Q: The target is LptA, the periplasmic lipopolysaccharide transport protein from Pseudoalteromonas: MTNKTIYKKRFIIAALALISSFNIHAKELIGKVSISADTQQADLKRNIVIFKNNVDINHTDRNIKADLLEVHRRTELGKEKQILIATGNPATFSGKLKDGSPVTASATNIRYDVKAGTLTFKGNAKINQSGQSMSAKTIVYDHLKELITAKKDKDSDQRVHTVLTPVKKETPPVKNEEKNKIGNH

The starting nanobody, numbered sequentially, is: QVQLQESGGGLVQPGGSLRLSCAASGLTYGAYSMSWYRQAPGKERELVATTFVVTNFIQYADSVKGRFTISRDNAKNTVSLQMNSLKPEDTAVYYCNLEIFGRKGSPDYWGQGTQVTVSS

Predicted structure:
Amino acid sequence: MTNKTIYKKRFIIAALALISSFNIHAKELIGKVSISADTQQADLKRNIVIFKNNVDINHTDRNIKADLLEVHRRTELGKEKQILIATGNPATFSGKLKDGSPVTASATNIRYDVKAGTLTFKGNAKINQSGQSMSAKTIVYDHLKELITAKKDKDSDQRVHTVLTPVKKETPPVKNEEKNKIGNH
Amino acid sequence: QVQLQESGGGLVQPGGSLRLSCAASGLTYGAYSMSWYRQAPGKERELVATTFVVTNFIQYADSVKGRFTISRDNAKNTVSLQMNSLKPEDTAVYYCNLEIFGRKGSPDYWGQGTQVTVSS
């Protein structure tokens, strides 16, 4: 009789959120933004929505997971824009470059300007791409330009730190080259 | 373990002001809200104001809009409620609440309450 177990919300809210039209305004320009969470709360006069717990944001091949999300629609800038501000411990991002290779990142706070295609990661920010990782106080990922910028904030002691993974592998061209060692021969 | 400590309650005449404060200790998680609730004798507890850690998203009960202001000091994990133009119907025990997001059951924590009395 009771749908309270179904009220675990991830299933019901996802279906209803797609219908409720809070999330529709970005869809025609750059694809649909789909947001699911356990609970939402809206201030319709200010065009702000808060999503609480188990937040899962999908926009094309980009995904953000977080604990808390605030969605702003910025009509005072003369154009309709959506700004997503996600917080987690950490909040996470995954996406793909144009060649299909994965990009992942994490931070305490992720700000996604949907129209600009930019994500700003703040608070123990880390980003990984092609076996390389970068960490900093702030990292900006421009998805459209495929640019990653990391910097030390002016008032922070946290420096930019990069780890490069060697491209040399144990399943080697070297073993091929033991038969093909052109120079040895 | 989060602990909440309220202060600032008292007796005030109608039209007067009070400032409540709530300090959170033991908070190690980054996604949370802090709220003030109140409960008058014989009535249900009601939400007065809420603020979230990340943003300037603030909500007030209709009965206090324009008179009460919630503010937050994130460096000290402290929330305050400035109560102006107080009325006898604002008389209640005021409770601080902190809700953590991203944890099972969305646990919340309550202070012990501080009495506000508005009377001539």

A: All structures here are models, and their effects on binding are computed rather than measured.

Q: What happens with F52W in CDR2 and F101N in CDR3?

A: The design is predicted to bind much worse. Originally, the binder's Phe52 rests against target Ile50, Lys52 and Leu68, and its Phe101 against target Lys52, Asn53, Asp67 and Leu68. Enlarging one ring and removing the other may spoil this shared patch, but the variant cannot be placed reliably.

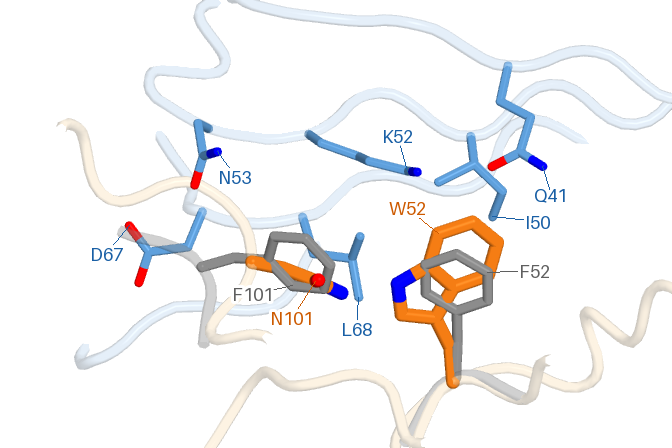
F52W and F101N overlaid on the earlier pose near target Ile50, Lys52 and Leu68, with old side chains gray, new ones orange and target residues blue. Dashes in these pictures mark polar contacts in a single prediction; the text goes by what most predictions agree on, which may be fewer bonds.

Q: What about T55K and I58V in CDR2?

A: The modelled interaction gets weaker. Binder Thr55 hydrogen-bonds to target Glu70, and the Ile58 backbone to target Arg46. Lysine might seem to suit a glutamate, but no dependable pose emerges to show a pairing.

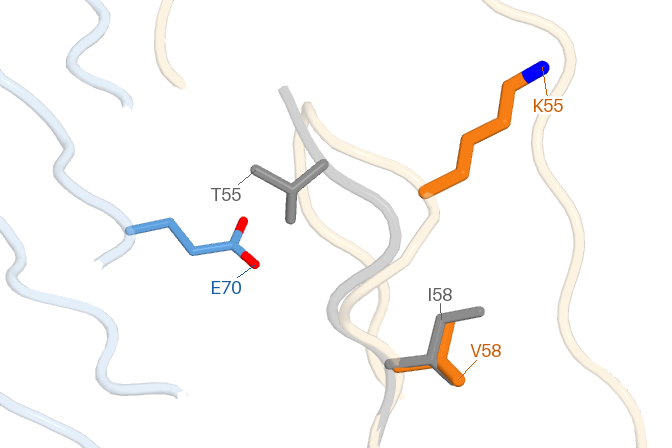
T55K and I58V overlaid on the earlier pose, with target Glu70.

Q: And F57R in CDR2 with S106N in CDR3?

A: This is predicted to bind far worse. Binder Phe57 covers target Asp43, Ile48 and Ile50, while Ser106 hydrogen-bonds to target Asn53. Arginine may cover the isoleucines poorly, though the new pose is uncertain.

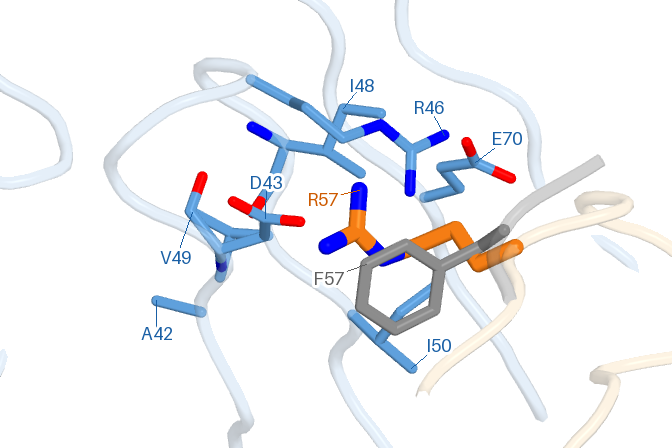
F57R overlaid on the earlier pose, with target Asp43, Ile48 and Ile50.

Q: How do F57Y and the CDR3 edit G102T fare?

A: The modelled interaction gets stronger, making this the running best. As the pose shifts, Tyr57 keeps the ring's contacts, adds target Arg46 and hydrogen-bonds to target Asp43. Thr102 retains glycine's backbone bond to target Asn53. Tyrosine plausibly suits a hydrophobic patch with a charged rim, though either edit could contribute.

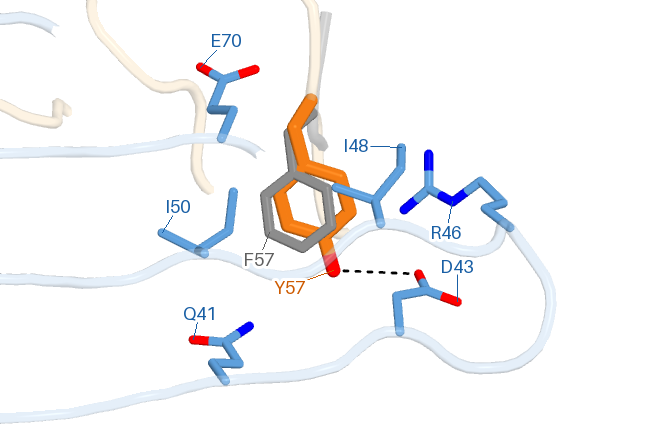
F57Y beside target Asp43, Arg46, Ile48 and Ile50.

Q: What follows from Y29Q in CDR1 with Y57Q?

A: It is predicted to bind worse than the running best. The pose moves, and Gln29 trades ring contact with target Asn89 for a backbone hydrogen bond. Gln57 touches target Ile48, Glu70 and His72 but loses the Asp43 bond, which may outweigh binder Val54's added contact with target Thr87.

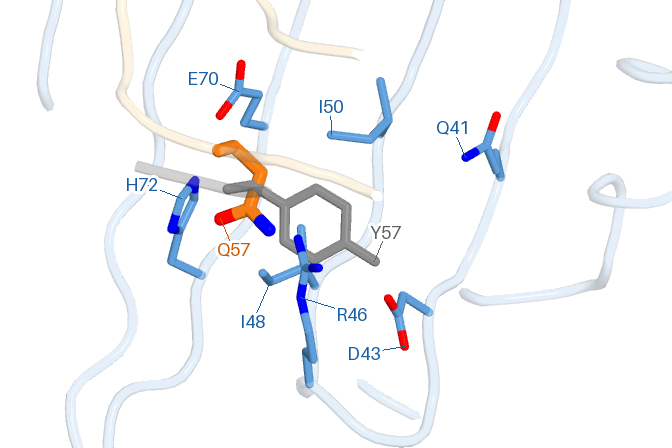
Y57Q with target Asp43, Ile48, Glu70 and His72.

Q: Suppose Y57Q comes with Y29T instead?

A: Again the modelled interaction weakens. In a shifted pose, Thr29 only grazes target Asn89, and Gln57 retains just target Ile50. Both replacements offer less surface than tyrosine, a likely cost.

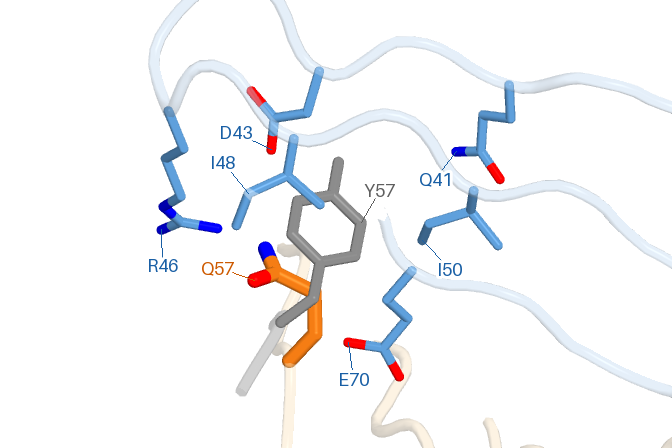
Y57Q with target Asp43, Ile48 and Ile50.

Q: What about Y57H with R103N in CDR3?

A: Predicted binding is much worse, with no trustworthy pose. Histidine's smaller ring may not span target Asp43 and the isoleucines as Tyr57 does. Binder Arg103, whose backbone bonds to target Asn54, changes too, so the cause is unresolved.

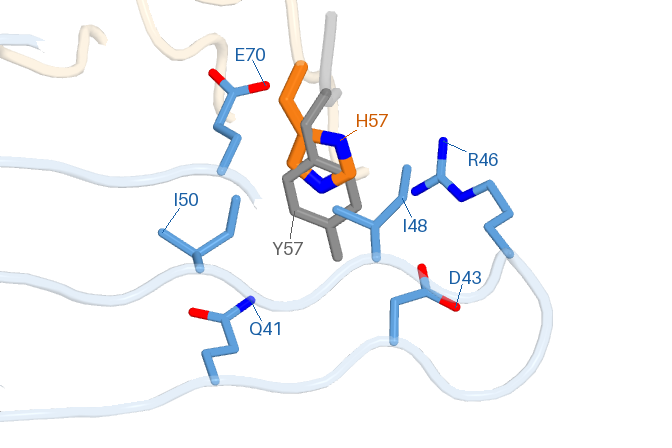
Y57H overlaid on the earlier pose, with target Asp43, Ile48 and Ile50.

Q: What do F52Y and F101Y do?

A: The design is predicted to bind better and becomes the running best. Both rings keep their contacts, binder Tyr52 adds a hydrogen bond to target Lys52, and Val54 settles against target Thr87. Adding hydroxyls while preserving ring shape seems to suit this partly polar surface, although Tyr101 shows no new bond.

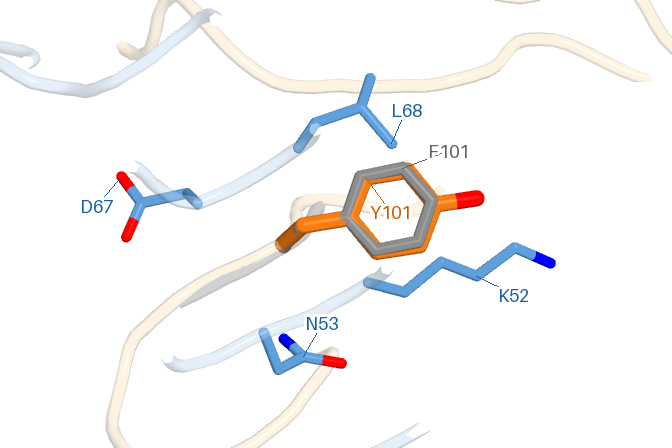
F101Y beside target Lys52, Asn53, Asp67 and Leu68.

Q: And Y57E with T102V?

A: The modelled interaction gets far weaker, and the placement is unreliable. Glutamate would put negative charge where Tyr57 bonds to target Asp43, possibly repelling it. Binder Thr102 holds target Asn53 through its backbone, which valine could in principle still do.

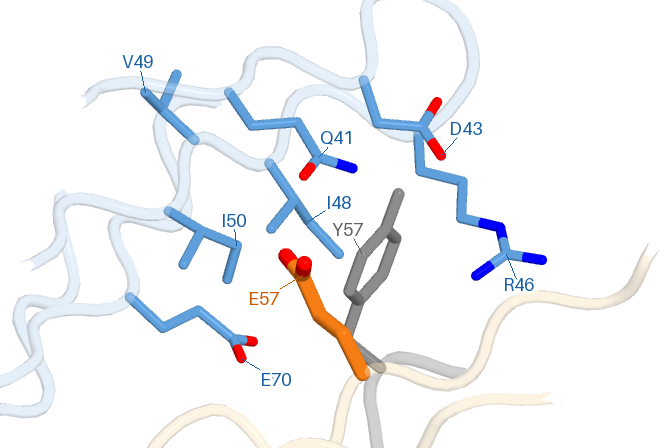
Y57E overlaid on the earlier pose, with target Asp43, Arg46 and Glu70.

Q: How about G30N in CDR1 with V54T in CDR2?

A: The modelled interaction strengthens, so both edits join the running best. Gly30 only brushes target Thr87, whereas Asn30 hydrogen-bonds to the target's Gly88 backbone and Asn89, and touches its Thr108. Thr54, shaped much like valine, keeps the Thr87 contact and adds a hydrogen bond. Both appear to satisfy nearby polar groups.

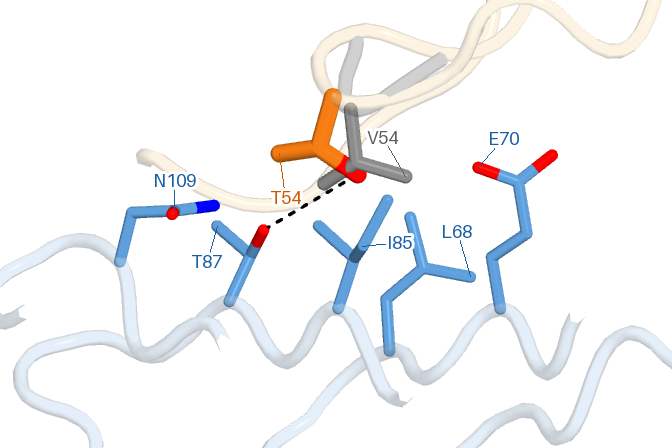
V54T with target Leu68, Glu70, Ile85 and Thr87.

Q: What comes of Y52H with Y57E?

A: This design is predicted to bind much worse. Binder His52 retains only target Leu68, losing Ile50 and Lys52. Glu57 still touches the isoleucines and forms a salt bridge with target Arg46, but sits near the target's Asp43 and Glu70. Repulsion and lost ring contact probably outweigh that bridge.

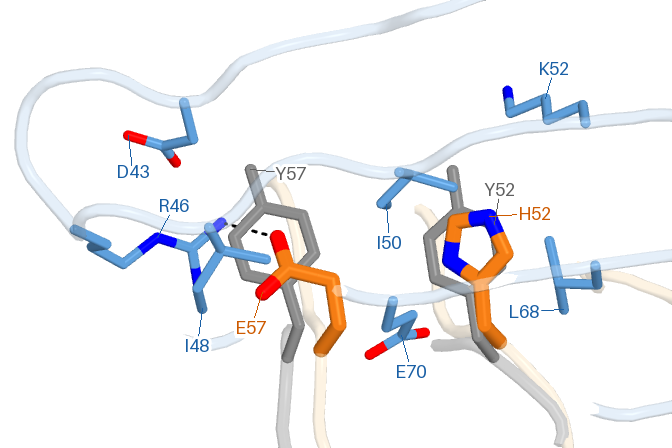
Y52H and Y57E with target Asp43, Arg46, Lys52, Leu68 and Glu70.

Q: And N30P with Y57F?

A: The modelled interaction gets weaker. Pro30 touches target Thr87, Asn89 and Thr108 without asparagine's hydrogen bonds. Phe57 still covers the isoleucines but cannot bond to target Asp43, and binder Ile58 loses its bond to target Arg46. Nonpolar contact alone seems a poor substitute.

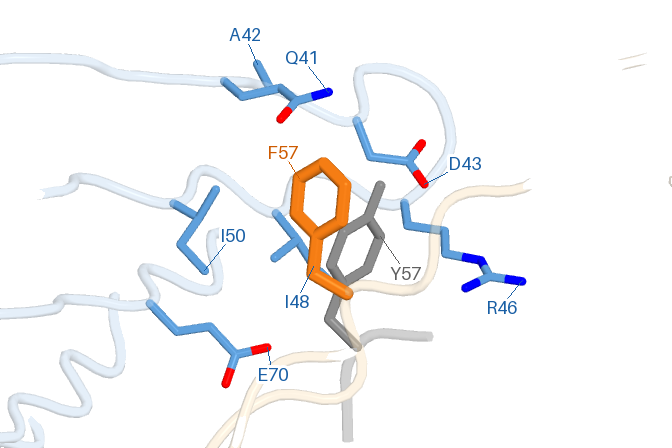
Y57F among target Gln41, Ala42, Asp43, Ile48 and Ile50.

Q: What about V53S in CDR2 with Y101L?

A: It is predicted to bind far worse, and no convincing pose appears. Binder Val53 hardly reaches target Leu68 and Thr87, while Tyr101 lies broadly across the target's Lys52, Asn53, Asp67 and Leu68. Losing that ring may matter, but so could valine's support of its own loop.

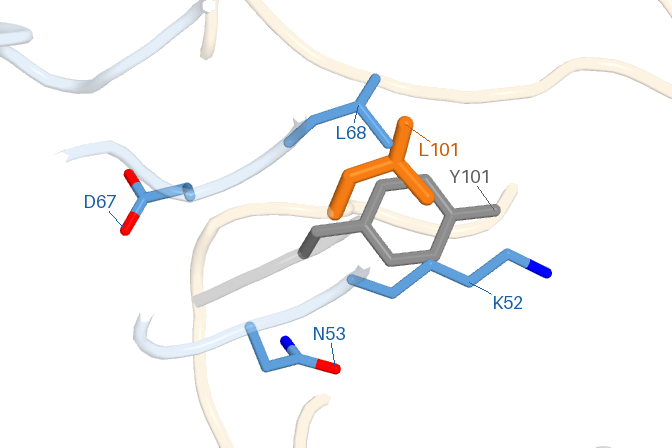
Y101L overlaid on the earlier pose, with target Lys52, Asn53, Asp67 and Leu68.

Q: How does Y101F with R103Y turn out?

A: The modelled interaction becomes much weaker, with an uncertain pose. Phenylalanine serves at binder position 101 in earlier designs, so suspicion falls on replacing Arg103, which touches and hydrogen-bonds to target Asn54. That remains an inference.

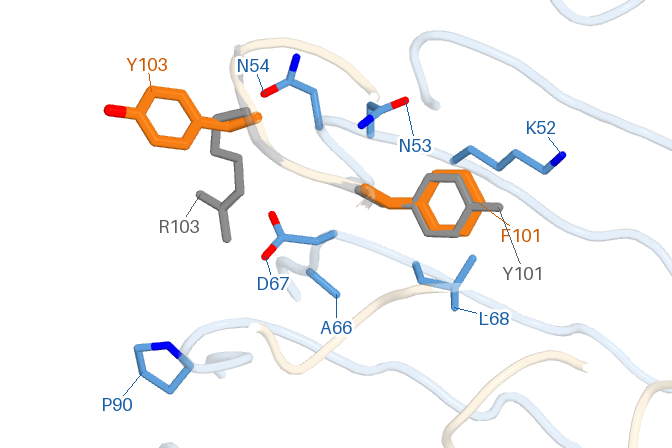
Y101F and R103Y overlaid on the earlier pose, with target Asn53, Asn54 and Asp67.

Q: And Y57K with G105S in CDR3?

A: Predicted binding is far worse. Lys57 touches only target Ile48, making no salt bridge to replace the Asp43 hydrogen bond. Ser105 preserves glycine's backbone bond to target Asn53, but binder Arg103 lets go of target Asn54. A flexible chain apparently replaces the ring poorly.

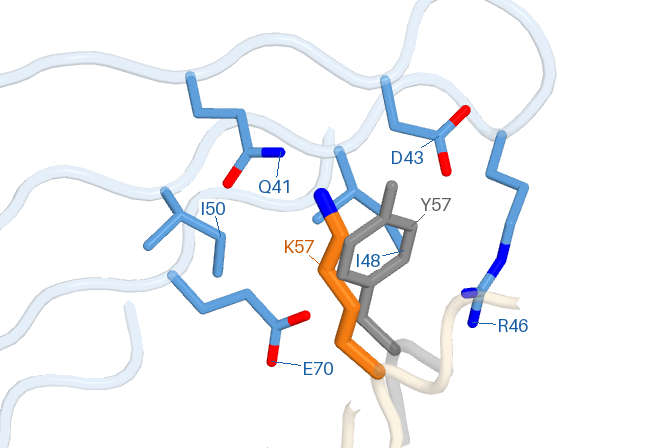
Y57K with target Asp43, Ile48 and Ile50.

Q: What happens with Y57W and Y101R?

A: The design is predicted to bind much worse and cannot be positioned reliably. Tryptophan lacks the hydroxyl suited to target Asp43, and arginine replaces the ring over target Leu68 with positive charge near target Lys52. Either could be responsible.

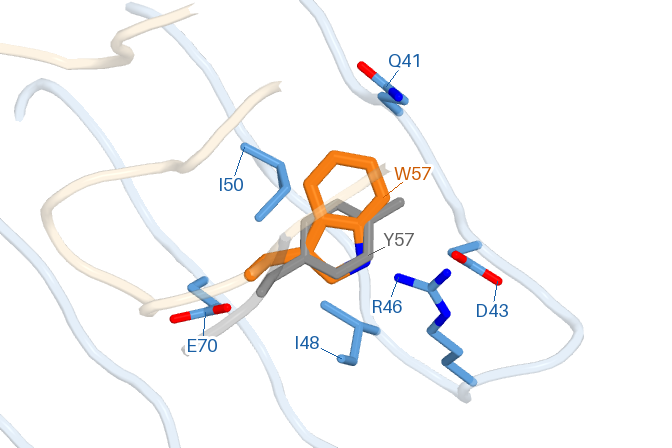
Y57W overlaid on the earlier pose, with target Asp43, Arg46, Ile48 and Ile50.

Q: What about Y101F with G105H?

A: The modelled interaction weakens. Phe101 keeps tyrosine's contacts, but His105 loses glycine's backbone bond to target Asn53 and scarcely touches it. Binder Arg103 gains contact with target Ala66 and a bond to the target's Pro90 backbone, so the bulkier histidine may be rearranging CDR3.

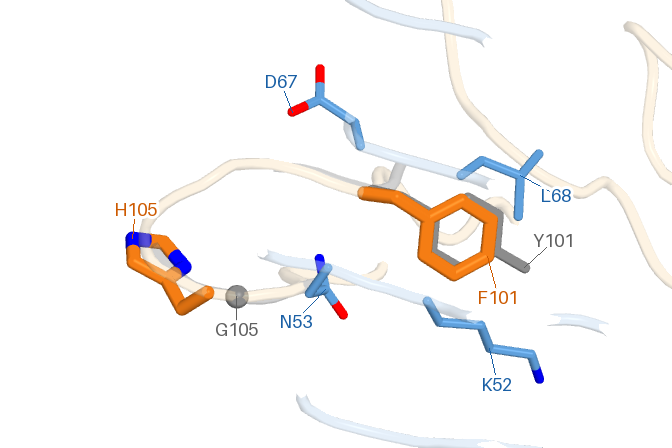
Y101F and G105H with target Lys52, Asn53, Asp67 and Leu68.

Q: And P107L with D108N in CDR3?

A: This is predicted to bind better and becomes the running best. Neither position steadily touches the target, before or after. Binder Thr102 gains a backbone-to-backbone bond with target Asn54, while Arg103 releases Asn54 and Gly105 loses its bond to target Asn53. The contacts don't explain the gain; altered loop shape or charge might.

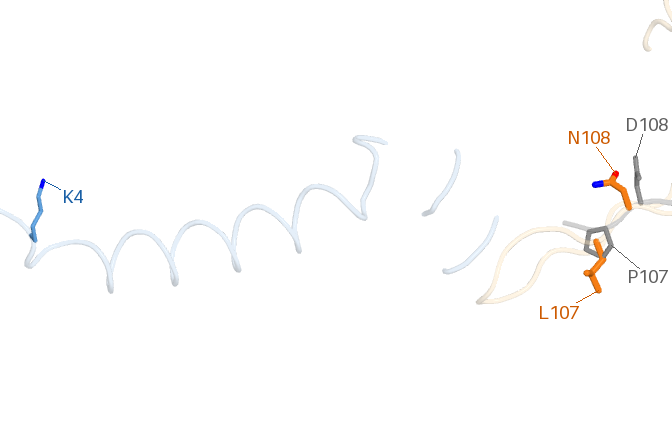
P107L and D108N, with target Lys4.

Q: Which design is best overall?

A: That last one, predicted to bind far better than the start, with a confidently modelled interface. It carries G30N, F52Y, V54T, F57Y, F101Y, G102T, P107L and D108N: QVQLQESGGGLVQPGGSLRLSCAASGLTYNAYSMSWYRQAPGKERELVATTYVTTNYIQYADSVKGRFTISRDNAKNTVSLQMNSLKPEDTAVYYCNLEIYTRKGSLNYWGQGTQVTVSS

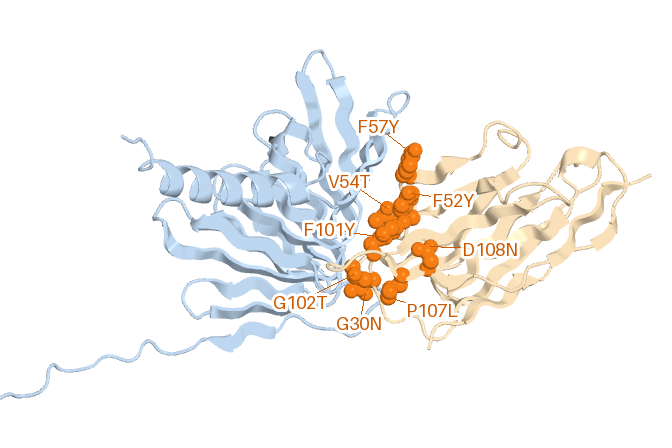
The final complex, with the target pale blue, the binder pale orange and changed side chains as orange spheres.

Q: What does this target want from a binder?

A: The predictions favor tyrosines at binder positions 52, 57 and 101, covering the target's strand residues Ile48, Ile50 and Leu68. Tyr52 also hydrogen-bonds to target Lys52, and Tyr57 to target Asp43.

Around these rings, they favor polar partners: binder Asn30 for target Gly88 and Asn89, Gln59 for target Gln41, and Thr54, which in the final model bonds to target Glu70. In CDR3, Ser106 and the Thr102 backbone hold target Asn53, while Arg103 ends up in a salt bridge with target Asp67.

They disfavor charged or non-tyrosine residues at binder position 57, losing the rings at 52 and 101, and replacing Arg103 or Gly105. Since every design pairs its edits, these preferences remain inferences, best supported at position 57.